The starting design is a minibinder of 68 residues, folded as three helices, and it is modelled against the methylated-DNA-[protein]-cysteine S-methyltransferase DNA binding domain-containing protein from leotiomyceta. No laboratory measurement enters this account: the structures and the binding effects alike are computed predictions.

Target sequence: MPRSDEAEWWFNAVYAAVQEIPRGKVTSYGHIARLLGQPQRPRQVGVCLKHLPSNEPGTSHYYHSDNVPWQRVLNAKGMISHRGPGSAARQAAALRREGVRVDTDAMGEMYVDLARYGWFPDRLPSEEGLTEEDSEDEDGEGEGESESESERVGG
Starting binder sequence: MPLSPEEMLETMLRILKRIAILAVKIYGEVKRRGGPDAERELQAIRDFFRANDAMFFRVEEELRRLRQ

This is the structural model for those sequences.
Amino acid sequence: MPRSDEAEWWFNAVYAAVQEIPRGKVTSYGHIARLLGQPQRPRQVGVCLKHLPSNEPGTSHYYHSDNVPWQRVLNAKGMISHRGPGSAARQAAALRREGVRVDTDAMGEMYVDLARYGWFPDRLPSEEGLTEEDSEDEDGEGEGESESESERVGG
Amino acid sequence: MPLSPEEMLETMLRILKRIAILAVKIYGEVKRRGGPDAERELQAIRDFFRANDAMFFRVEEELRRLRQ
């Protein structure tokens, strides 16, 4: 039954993007959606993470809770979502193991300081590496004159 | 330096992940834009996703085998 083809591909893209969040940093559901070109779908990012399978022997899931850093995704205010009994505490513990401070407000909600730990790039690292490396690590300024040189007429 | 079999497979997985993300972005754009060819284009992208996913699984399986 193909009804879930688009959903399955969305799940995999979300997991791949979440894998690019650096250790010790967090981002929001909305930002992941934005990085995937789907800024209107932050809730669907949350659904993907809610359904992330456990890493169990005998399963063939490539993406699972041991290799997708689900703990690094919070809401836009830096608050930890409640996805079931004990889930917020497990997320907080996972973040603390990475050196991310998780505080509790007067209402008992757990949160992270996005000014300190937030990660909000314009593009995924896997999408930027080629461009940044080409233009900046060498003397970049010579590249600014690329309109000048060889004329790139390699053909 | 020649690529080892492990390095080749790791590179293939990285490429397949990037392609999957790009395909998601293109699928959404085609769907939003519409037009007379939209359904044909969407179907081609869906067929591509299936092929990409099958290749991903096969490469991942072989990589696991090499690392045991």
């Amino acid at each position: 039954m193909p009804r879930s083809d688009e959903a399955e591909w969305w799940f995999n893209a979300v997991y791949a993007a979440v894998q690019e969040i650096p250790r010790g940093k967090v981002t929001s559901y909305g930002h992941i959606a934005r990085l995937l070109g789907q800024p209107q779908r932050p809730r669907q990012v949350g659904v993907c993470l809610k359904h992330l399978p456990s890493n169990e022997p005998g399963t063939s899931h490539y993406y699972h809770s041991d290799n997708v850093p689900w703990q690094r995704v919070l809401n836009a205010k830096g608050m930890i979502s409640h996805r079931g009994p004990g889930s917020a505490a497990r997320q907080a513990a996972a973040l603390r193991r990475e050196g991310v401070r998780v505080d509790t407000d007067a209402m008992g909600e757990m949160y992270v300081d996005l000014a300190r730990y937030g990660w909000f790039p314009d593009r995924l690292p896997s999408e930027e590496g080629l461009t940044e490396e080409d233009s900046e690590d060498e003397d970049g300024e010579g590249e600014g004159e690329s309109e000048s040189e060889s004329e790139r007429v390699g053909g | 330096m020649p690529l080892s079999p492990e390095e080749m497979l790791e590179t293939m997985l990285r490429i397949l992940k990037r392609i999957a993300i790009l395909a998601v972005k293109i699928y959404g754009e085609v769907k939003r834009r519409g037009g007379p060819d939209a359904e044909r284009e969407l179907q081609a992208i869906r067929d591509f996703f299936r092929a990409n996913d099958a290749m991903f699984f096969r490469v991942e399986e072989e990589l696991r085998r090499l690392r045991q």

Helix 1 of the binder does most of the work. Its I21 sits against A16, L36 and L124 of the target, and its V24 against the target's W10 and A13. Around this nonpolar strip lie polar contacts: binder K17 hydrogen-bonds to target Q19 and Y62, R18 hydrogen-bonds to the backbone of S126, and K25 forms a salt bridge with E127. From helix 2, R46 and F49 pack on target W9, while R50 pairs with D5. Helix 3 brings F56 and E60 against Y62. One blemish is binder D53, which lies close to the target's E8, a residue of like charge. This design is the first baseline.

The first variant is E29K, on helix 1. The glutamate has no lasting contact with the target. The replacement is predicted to be neutral, and the baseline stays as it is. K29 finds no lasting partner either, which probably explains why even a reversal of charge matters so little here.

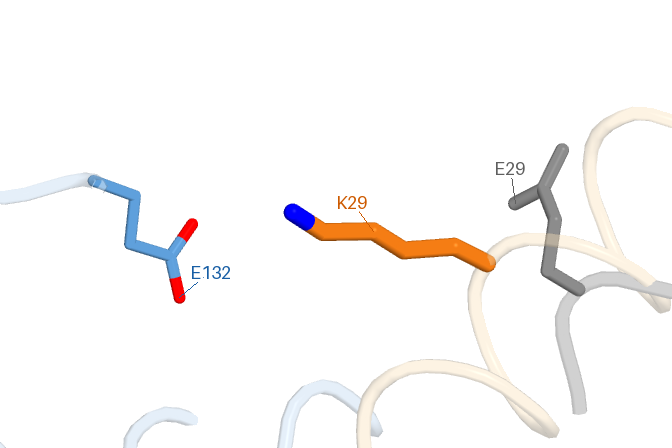
Close-up of E29K, with the old side chain in gray, the new one in orange and target residue E132 in blue. These views use one predicted model apiece and draw its polar contacts as dashes; the text goes by what most predictions agree on, which may be fewer bonds.

K17R comes next. In the baseline, K17 hydrogen-bonds to target Q19 and Y62 and packs on Y62 and Y63. The arginine variant ranks far lower and is not kept. The model no longer settles on a reliable placement, so there are no new contacts to interpret. Positive charge is preserved, so loss of charge cannot be the cause; the contacts leave the result unexplained.

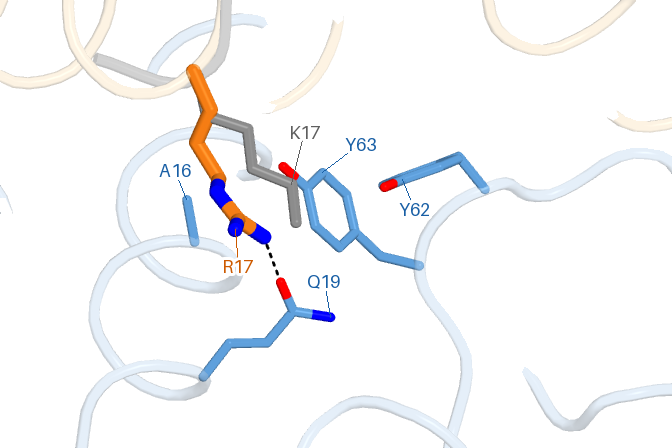
Close-up of K17R, with target residues A16, Q19, Y62 and Y63.

K25H changes the lysine that packs on target L36 and forms the salt bridge with E127. Predicted binding is greatly reduced, and K25 remains in the baseline. With histidine, the binder has no dependable predicted position on the target. Histidine is shorter than lysine and often uncharged, so a weakened pairing with acidic E127 is a plausible reason.

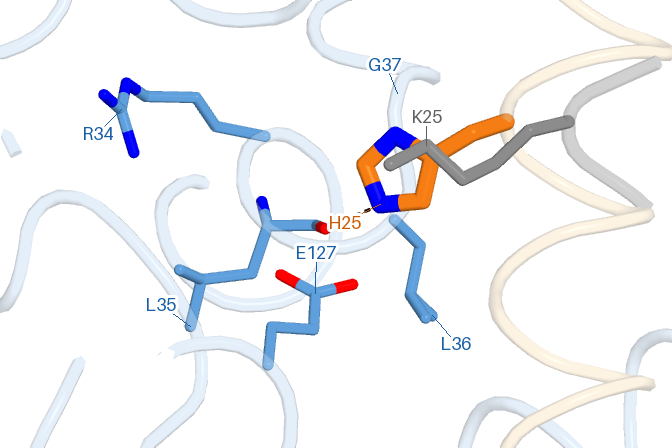
Close-up of K25H, with target residues R34, L35, L36, G37 and E127.

K17S returns to the lysine that contacts Q19, Y62 and Y63, this time exchanging it for a small, uncharged side chain. The variant ranks higher, and S17 is carried forward in the new baseline. S17 hydrogen-bonds to target Y63, and the whole pose shifts. Binder V24 now packs on W9 and Q38 and makes a backbone hydrogen bond to Q38, though it leaves A13, and R46 leaves W9. The smaller residue may allow this closer engagement by V24, but the shift makes it hard to assign the gain to any one contact.

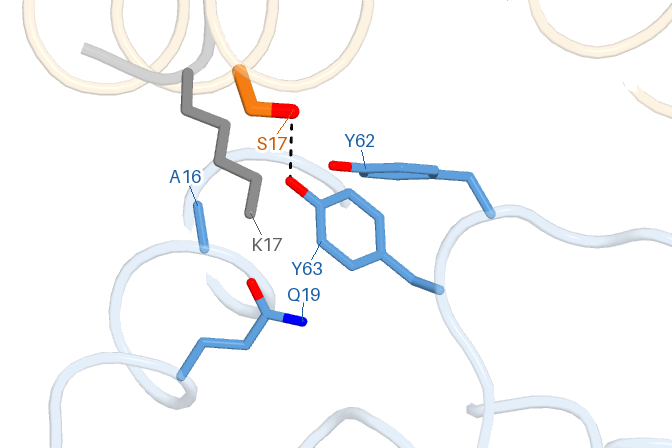
Close-up of K17S, with target residues A16, Q19, Y62 and Y63.

L13I exchanges one nonpolar residue for another of equal size but different branching. In the new baseline, L13 packs on target Y62. The isoleucine variant underperforms in silico, and L13 stays. I13 still packs on Y62, and binder L63 joins it there as the pose shifts. The contacts therefore do not account for the loss.

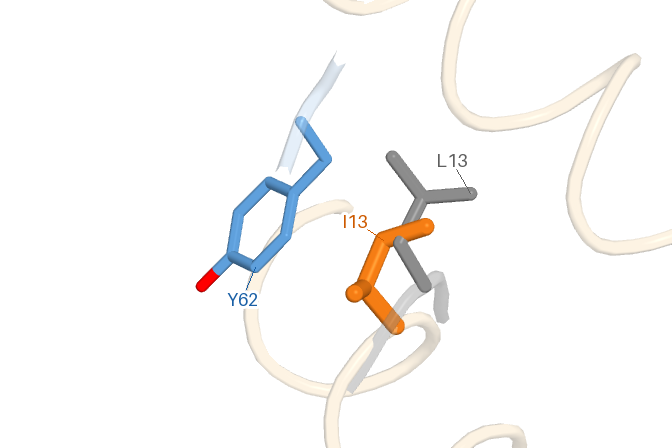
Close-up of L13I, with target residue Y62.

S17P tests the new serine, whose hydrogen bond goes to target Y63. The replacement is predicted to be strongly deleterious, so S17 is retained. P17 has only marginal contact with A16 and Y63, and the hydrogen bond is gone. Elsewhere, binder I21 gains packing on A17 while F56 loses N12. Proline cannot make that side-chain hydrogen bond and fits poorly within a helix, which together offer a likely explanation.

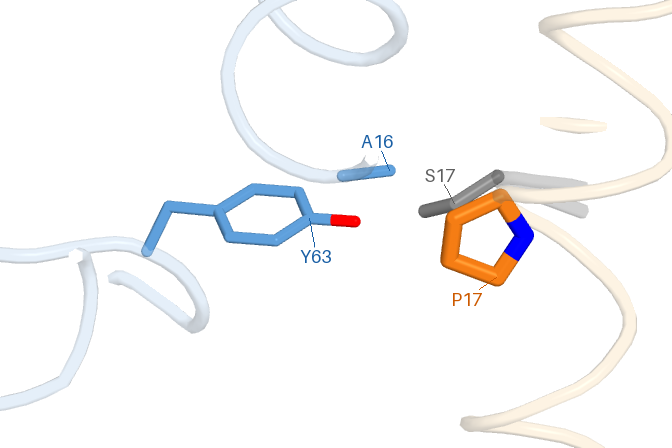
Close-up of S17P, with target residues A16 and Y63.

K25N revisits the lysine that packs on L36 and E127 of the target and holds the salt bridge with E127. The asparagine variant ranks far lower, and the baseline keeps its lysine. Once again the prediction offers no trustworthy arrangement of the two proteins. Asparagine is polar but uncharged, so it cannot replace the salt bridge, a likely contributor to the loss.

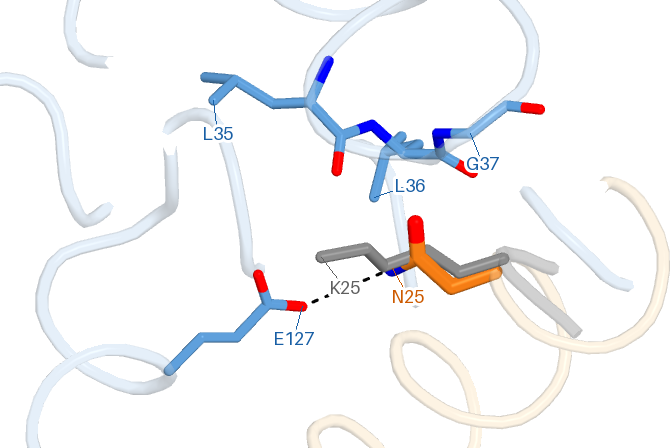
Close-up of K25N, with target residues L35, L36, G37 and E127.

G28D puts an acidic side chain where the baseline has none. G28 lies at the edge of the interface, with only slight contact with target Q38. The change is predicted to be severely damaging and is dropped. D28 itself makes only fleeting contact with G37 and Q38. Binder D53 gains packing on W9 and a hydrogen bond to its backbone, and moves out of its unfavorable closeness to E8, but V24 loses its backbone hydrogen bond to Q38 and R50 its salt bridge with D5. Those two polar losses may outweigh the gains.

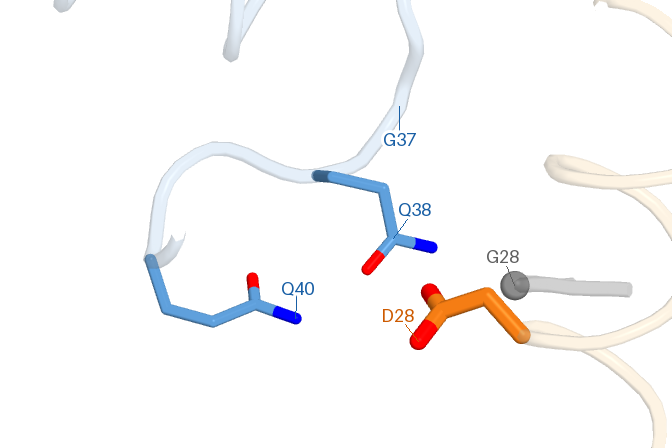
Close-up of G28D, with target residues G37, Q38 and Q40.

V24Y enlarges the residue at the center of helix 1's contact surface. V24 packs on target W9, L36 and Q38 and makes the backbone hydrogen bond to Q38. Predicted binding is sharply reduced, and valine stays. No convincing bound pose emerges for the tyrosine variant, so its contacts cannot be read. One possibility is that its hydroxyl is poorly suited to these largely nonpolar surroundings.

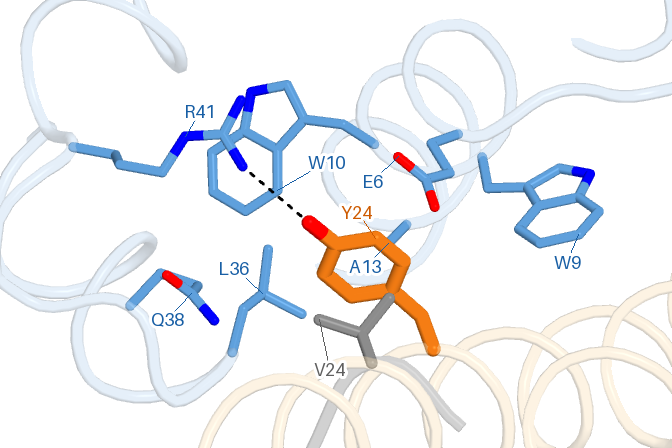
Close-up of V24Y, with target residues E6, W9, W10, A13, L36, Q38 and R41.

R64D reverses a charge on helix 3, where R64 packs on target S60. The aspartate variant ranks lower, so R64 remains. D64 also packs on S60, while elsewhere I21 gains A17 and D53 gains W9. Nothing in these contacts explains the drop; the reversed charge may matter, but no lost partner shows how.

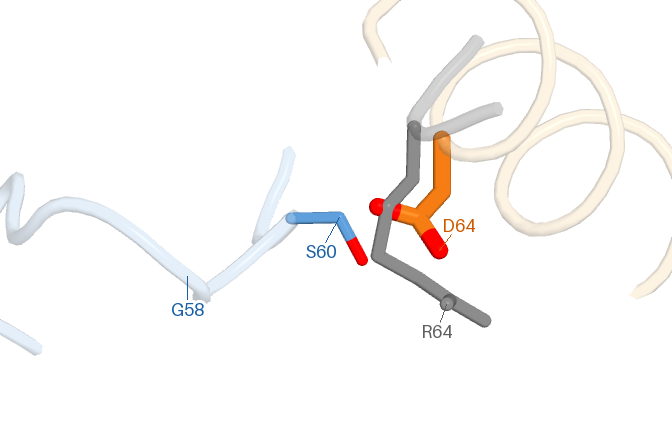
Close-up of R64D, with target residues G58 and S60.

Y27Q trades an aromatic side chain for a polar amide. In the baseline, Y27 packs on target W9. The variant outperforms the baseline in silico, and Q27 is carried forward alongside S17. Q27 keeps the packing on W9 and adds a hydrogen bond to Q38. Binder D53 also packs on W9 and hydrogen-bonds to its backbone. The match between two polar amide side chains, Q27 and Q38, is a reasonable source of the gain.

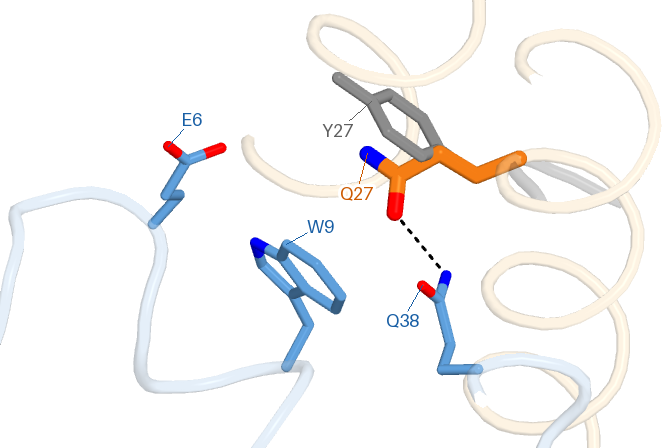
Close-up of Y27Q, with target residues E6, W9 and Q38.

V24F brings a different aromatic ring to position 24. The valine packs on target W9, W10, L36 and Q38 and makes its backbone hydrogen bond to Q38. The replacement is predicted to be advantageous, and F24 joins S17 and Q27 in the baseline. F24 packs on E6, W9, W10, A13 and Q38, keeps the backbone hydrogen bond and gives up L36. A20 gains contact with W9 and A13, and F48 with W9, while D53 loses its contacts with W9 and E8. A larger nonpolar aromatic surface facing two tryptophans is the probable benefit.

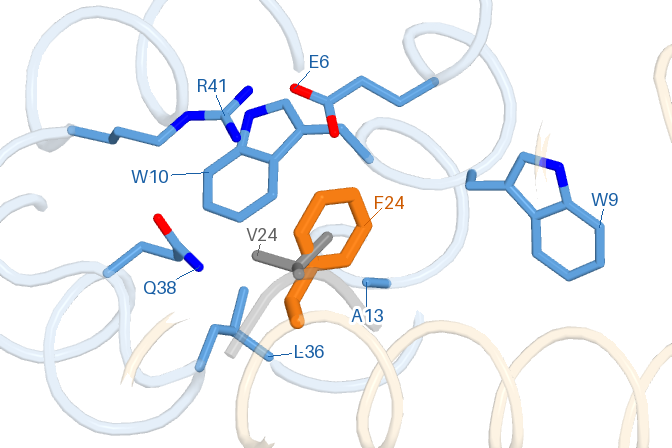
Close-up of V24F, with target residues E6, W9, W10, A13, L36, Q38 and R41.

F56N replaces an aromatic residue of helix 3 that packs on target N12, Y62 and Y63. The variant ranks far lower, and F56 stays. Asparagine leaves the model without a believable docked arrangement. It is smaller and polar, so it probably cannot supply the nonpolar contact that phenylalanine offers the two tyrosines.

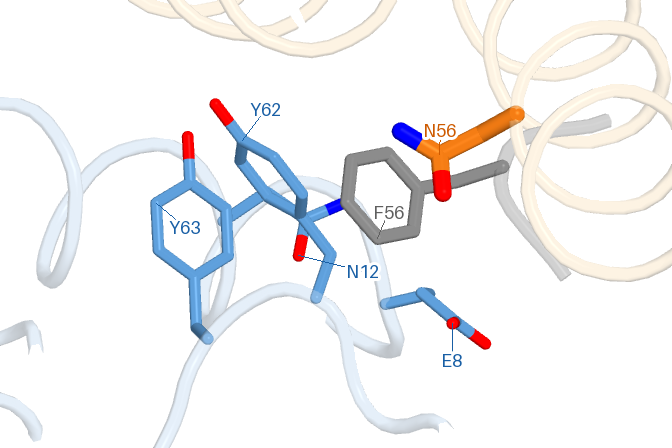
Close-up of F56N, with target residues E8, N12, Y62 and Y63.

P5E lies near the start of helix 1, where P5 has no lasting target contact. Predicted binding is essentially unchanged, and the baseline keeps proline. E5 does not reach the target either. At a distance, binder E10 gains packing on Y62 and E60 loses H61, a small exchange consistent with the neutral result.

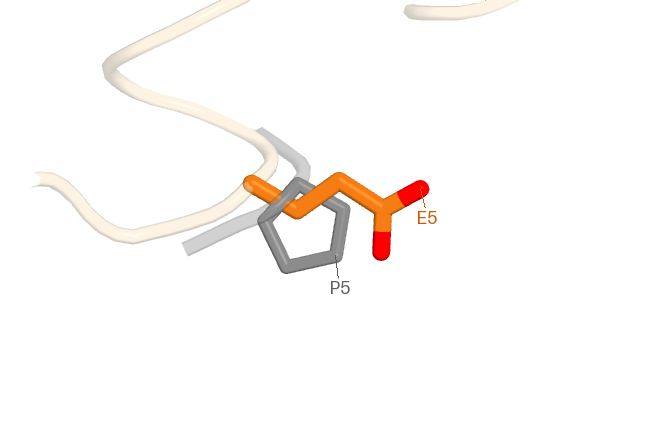
Close-up of P5E, where no target residue is close enough to be drawn.

F57Q alters a helix 3 residue whose contact is a backbone hydrogen bond to target E8. The replacement is predicted to be tolerated, with no meaningful change in rank, and F57 is retained. Q57 makes the same backbone hydrogen bond. Because the side chain is not part of that contact, its identity probably matters little to the interface.

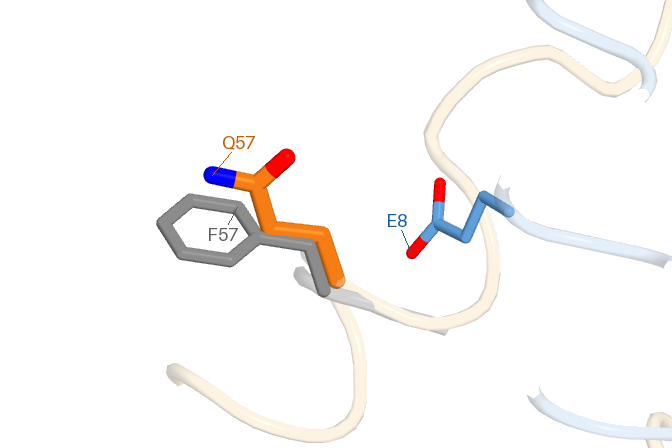
Close-up of F57Q, with target residue E8.

L63Y gives helix 3 another aromatic side chain, at a position where leucine only grazes target Y62. The variant ranks level with the baseline, which is left unaltered. Y63 of the binder packs on the target's H61 and Y62, and E10 also reaches Y62. Against that, F56 trades Y62 for W9, R18 loses its hydrogen bond to S126, and E60 replaces D53 as the acidic residue close to E8. The local gain is probably offset by these changes.

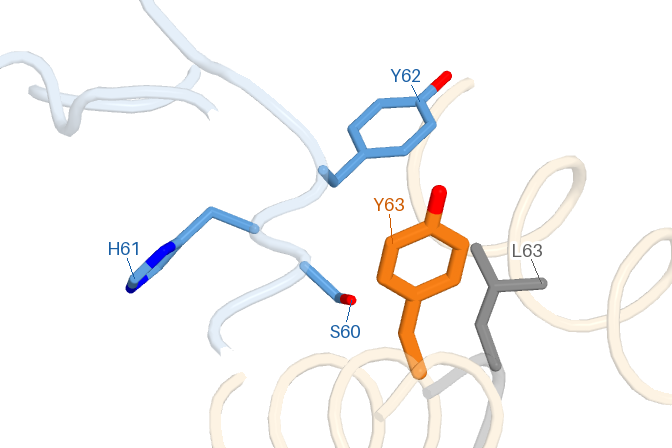
Close-up of L63Y, with target residues S60, H61 and Y62.

F24W keeps position 24 aromatic but makes it larger. F24 packs on target E6, W9, W10, A13 and Q38, with its backbone hydrogen bond to Q38. The tryptophan variant is predicted to be neutral, and F24 stays. W24 exchanges E6 for L36 and preserves the other contacts. Around it, E10 gains Y62, S17 gains N12 and K25 gains a hydrogen bond to the backbone of L35, while R18 loses its hydrogen bond to S126, A20 loses A13 and K25 loses its packing on E127. Similar aromatic contact probably explains the similar rank.

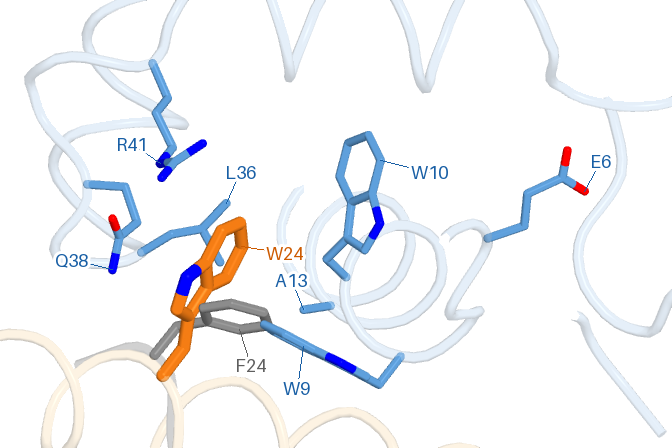
Close-up of F24W, with target residues E6, W9, W10, A13, L36, Q38 and R41.

M55L swaps nonpolar side chains on helix 3, where M55 has only a glancing contact with target E8. Predicted binding is about the same, and methionine remains. L55 has no lasting contact, and D53 is no longer close to E8. With so little interface at this position, a neutral result is unsurprising.

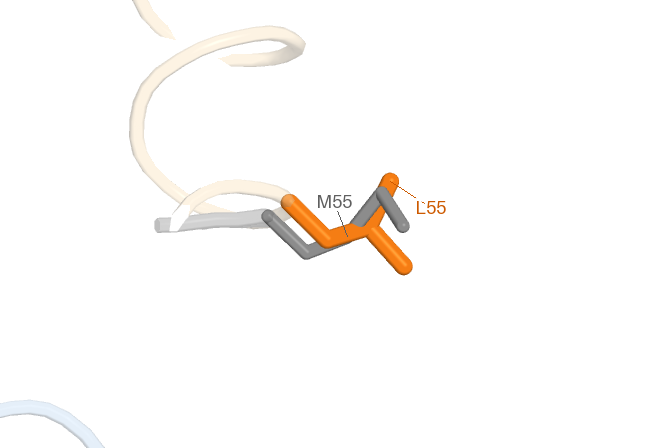
Close-up of M55L, where no target residue is close enough to be drawn.

The best design overall is therefore the starting binder with K17S, Y27Q and V24F, and it is predicted to rank far above the start.

Final binder sequence: MPLSPEEMLETMLRILSRIAILAFKIQGEVKRRGGPDAERELQAIRDFFRANDAMFFRVEEELRRLRQ

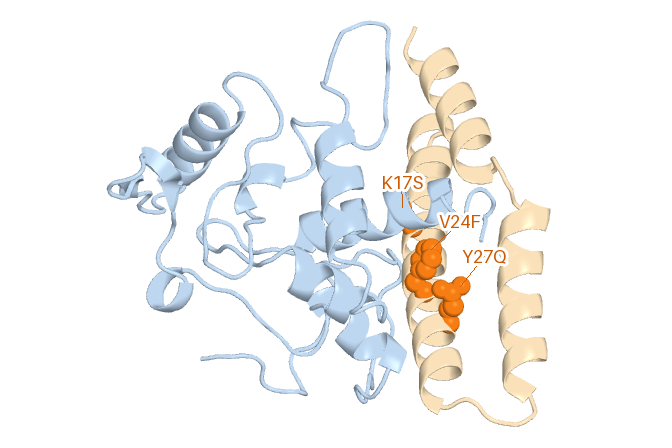
The whole final complex, with the target in pale blue, the binder in pale orange and the side chains that differ from the start as orange spheres.

The predictions favor a binder whose first helix lays a nonpolar face against the target and frames it with a few well-matched polar contacts. At position 24, facing W9, W10 and A13, they favor phenylalanine over valine, with tryptophan equivalent. Tyrosine fares badly, though it was tried before Q27 was in place, so the comparison is not exact. Position 56 needs a nonpolar aromatic side chain against N12, Y62 and Y63; asparagine is a poor substitute.

Position 25 calls for lysine, close to L36 and acidic E127, since neither histidine nor asparagine is an adequate replacement. Position 17 favors small, polar serine near Y63 over lysine, and both arginine and proline should be avoided there. Glutamine at 27 suits Q38 while still packing on W9.

Other preferences are clear in rank but not in cause: leucine over isoleucine at 13, and arginine over aspartate at 64. Glycine at 28 is best left alone, as aspartate there coincides with the loss of polar contacts elsewhere. Positions 5, 29, 55, 57 and 63 tolerate the replacements tried, so they offer room to adjust other properties but little predicted gain in binding.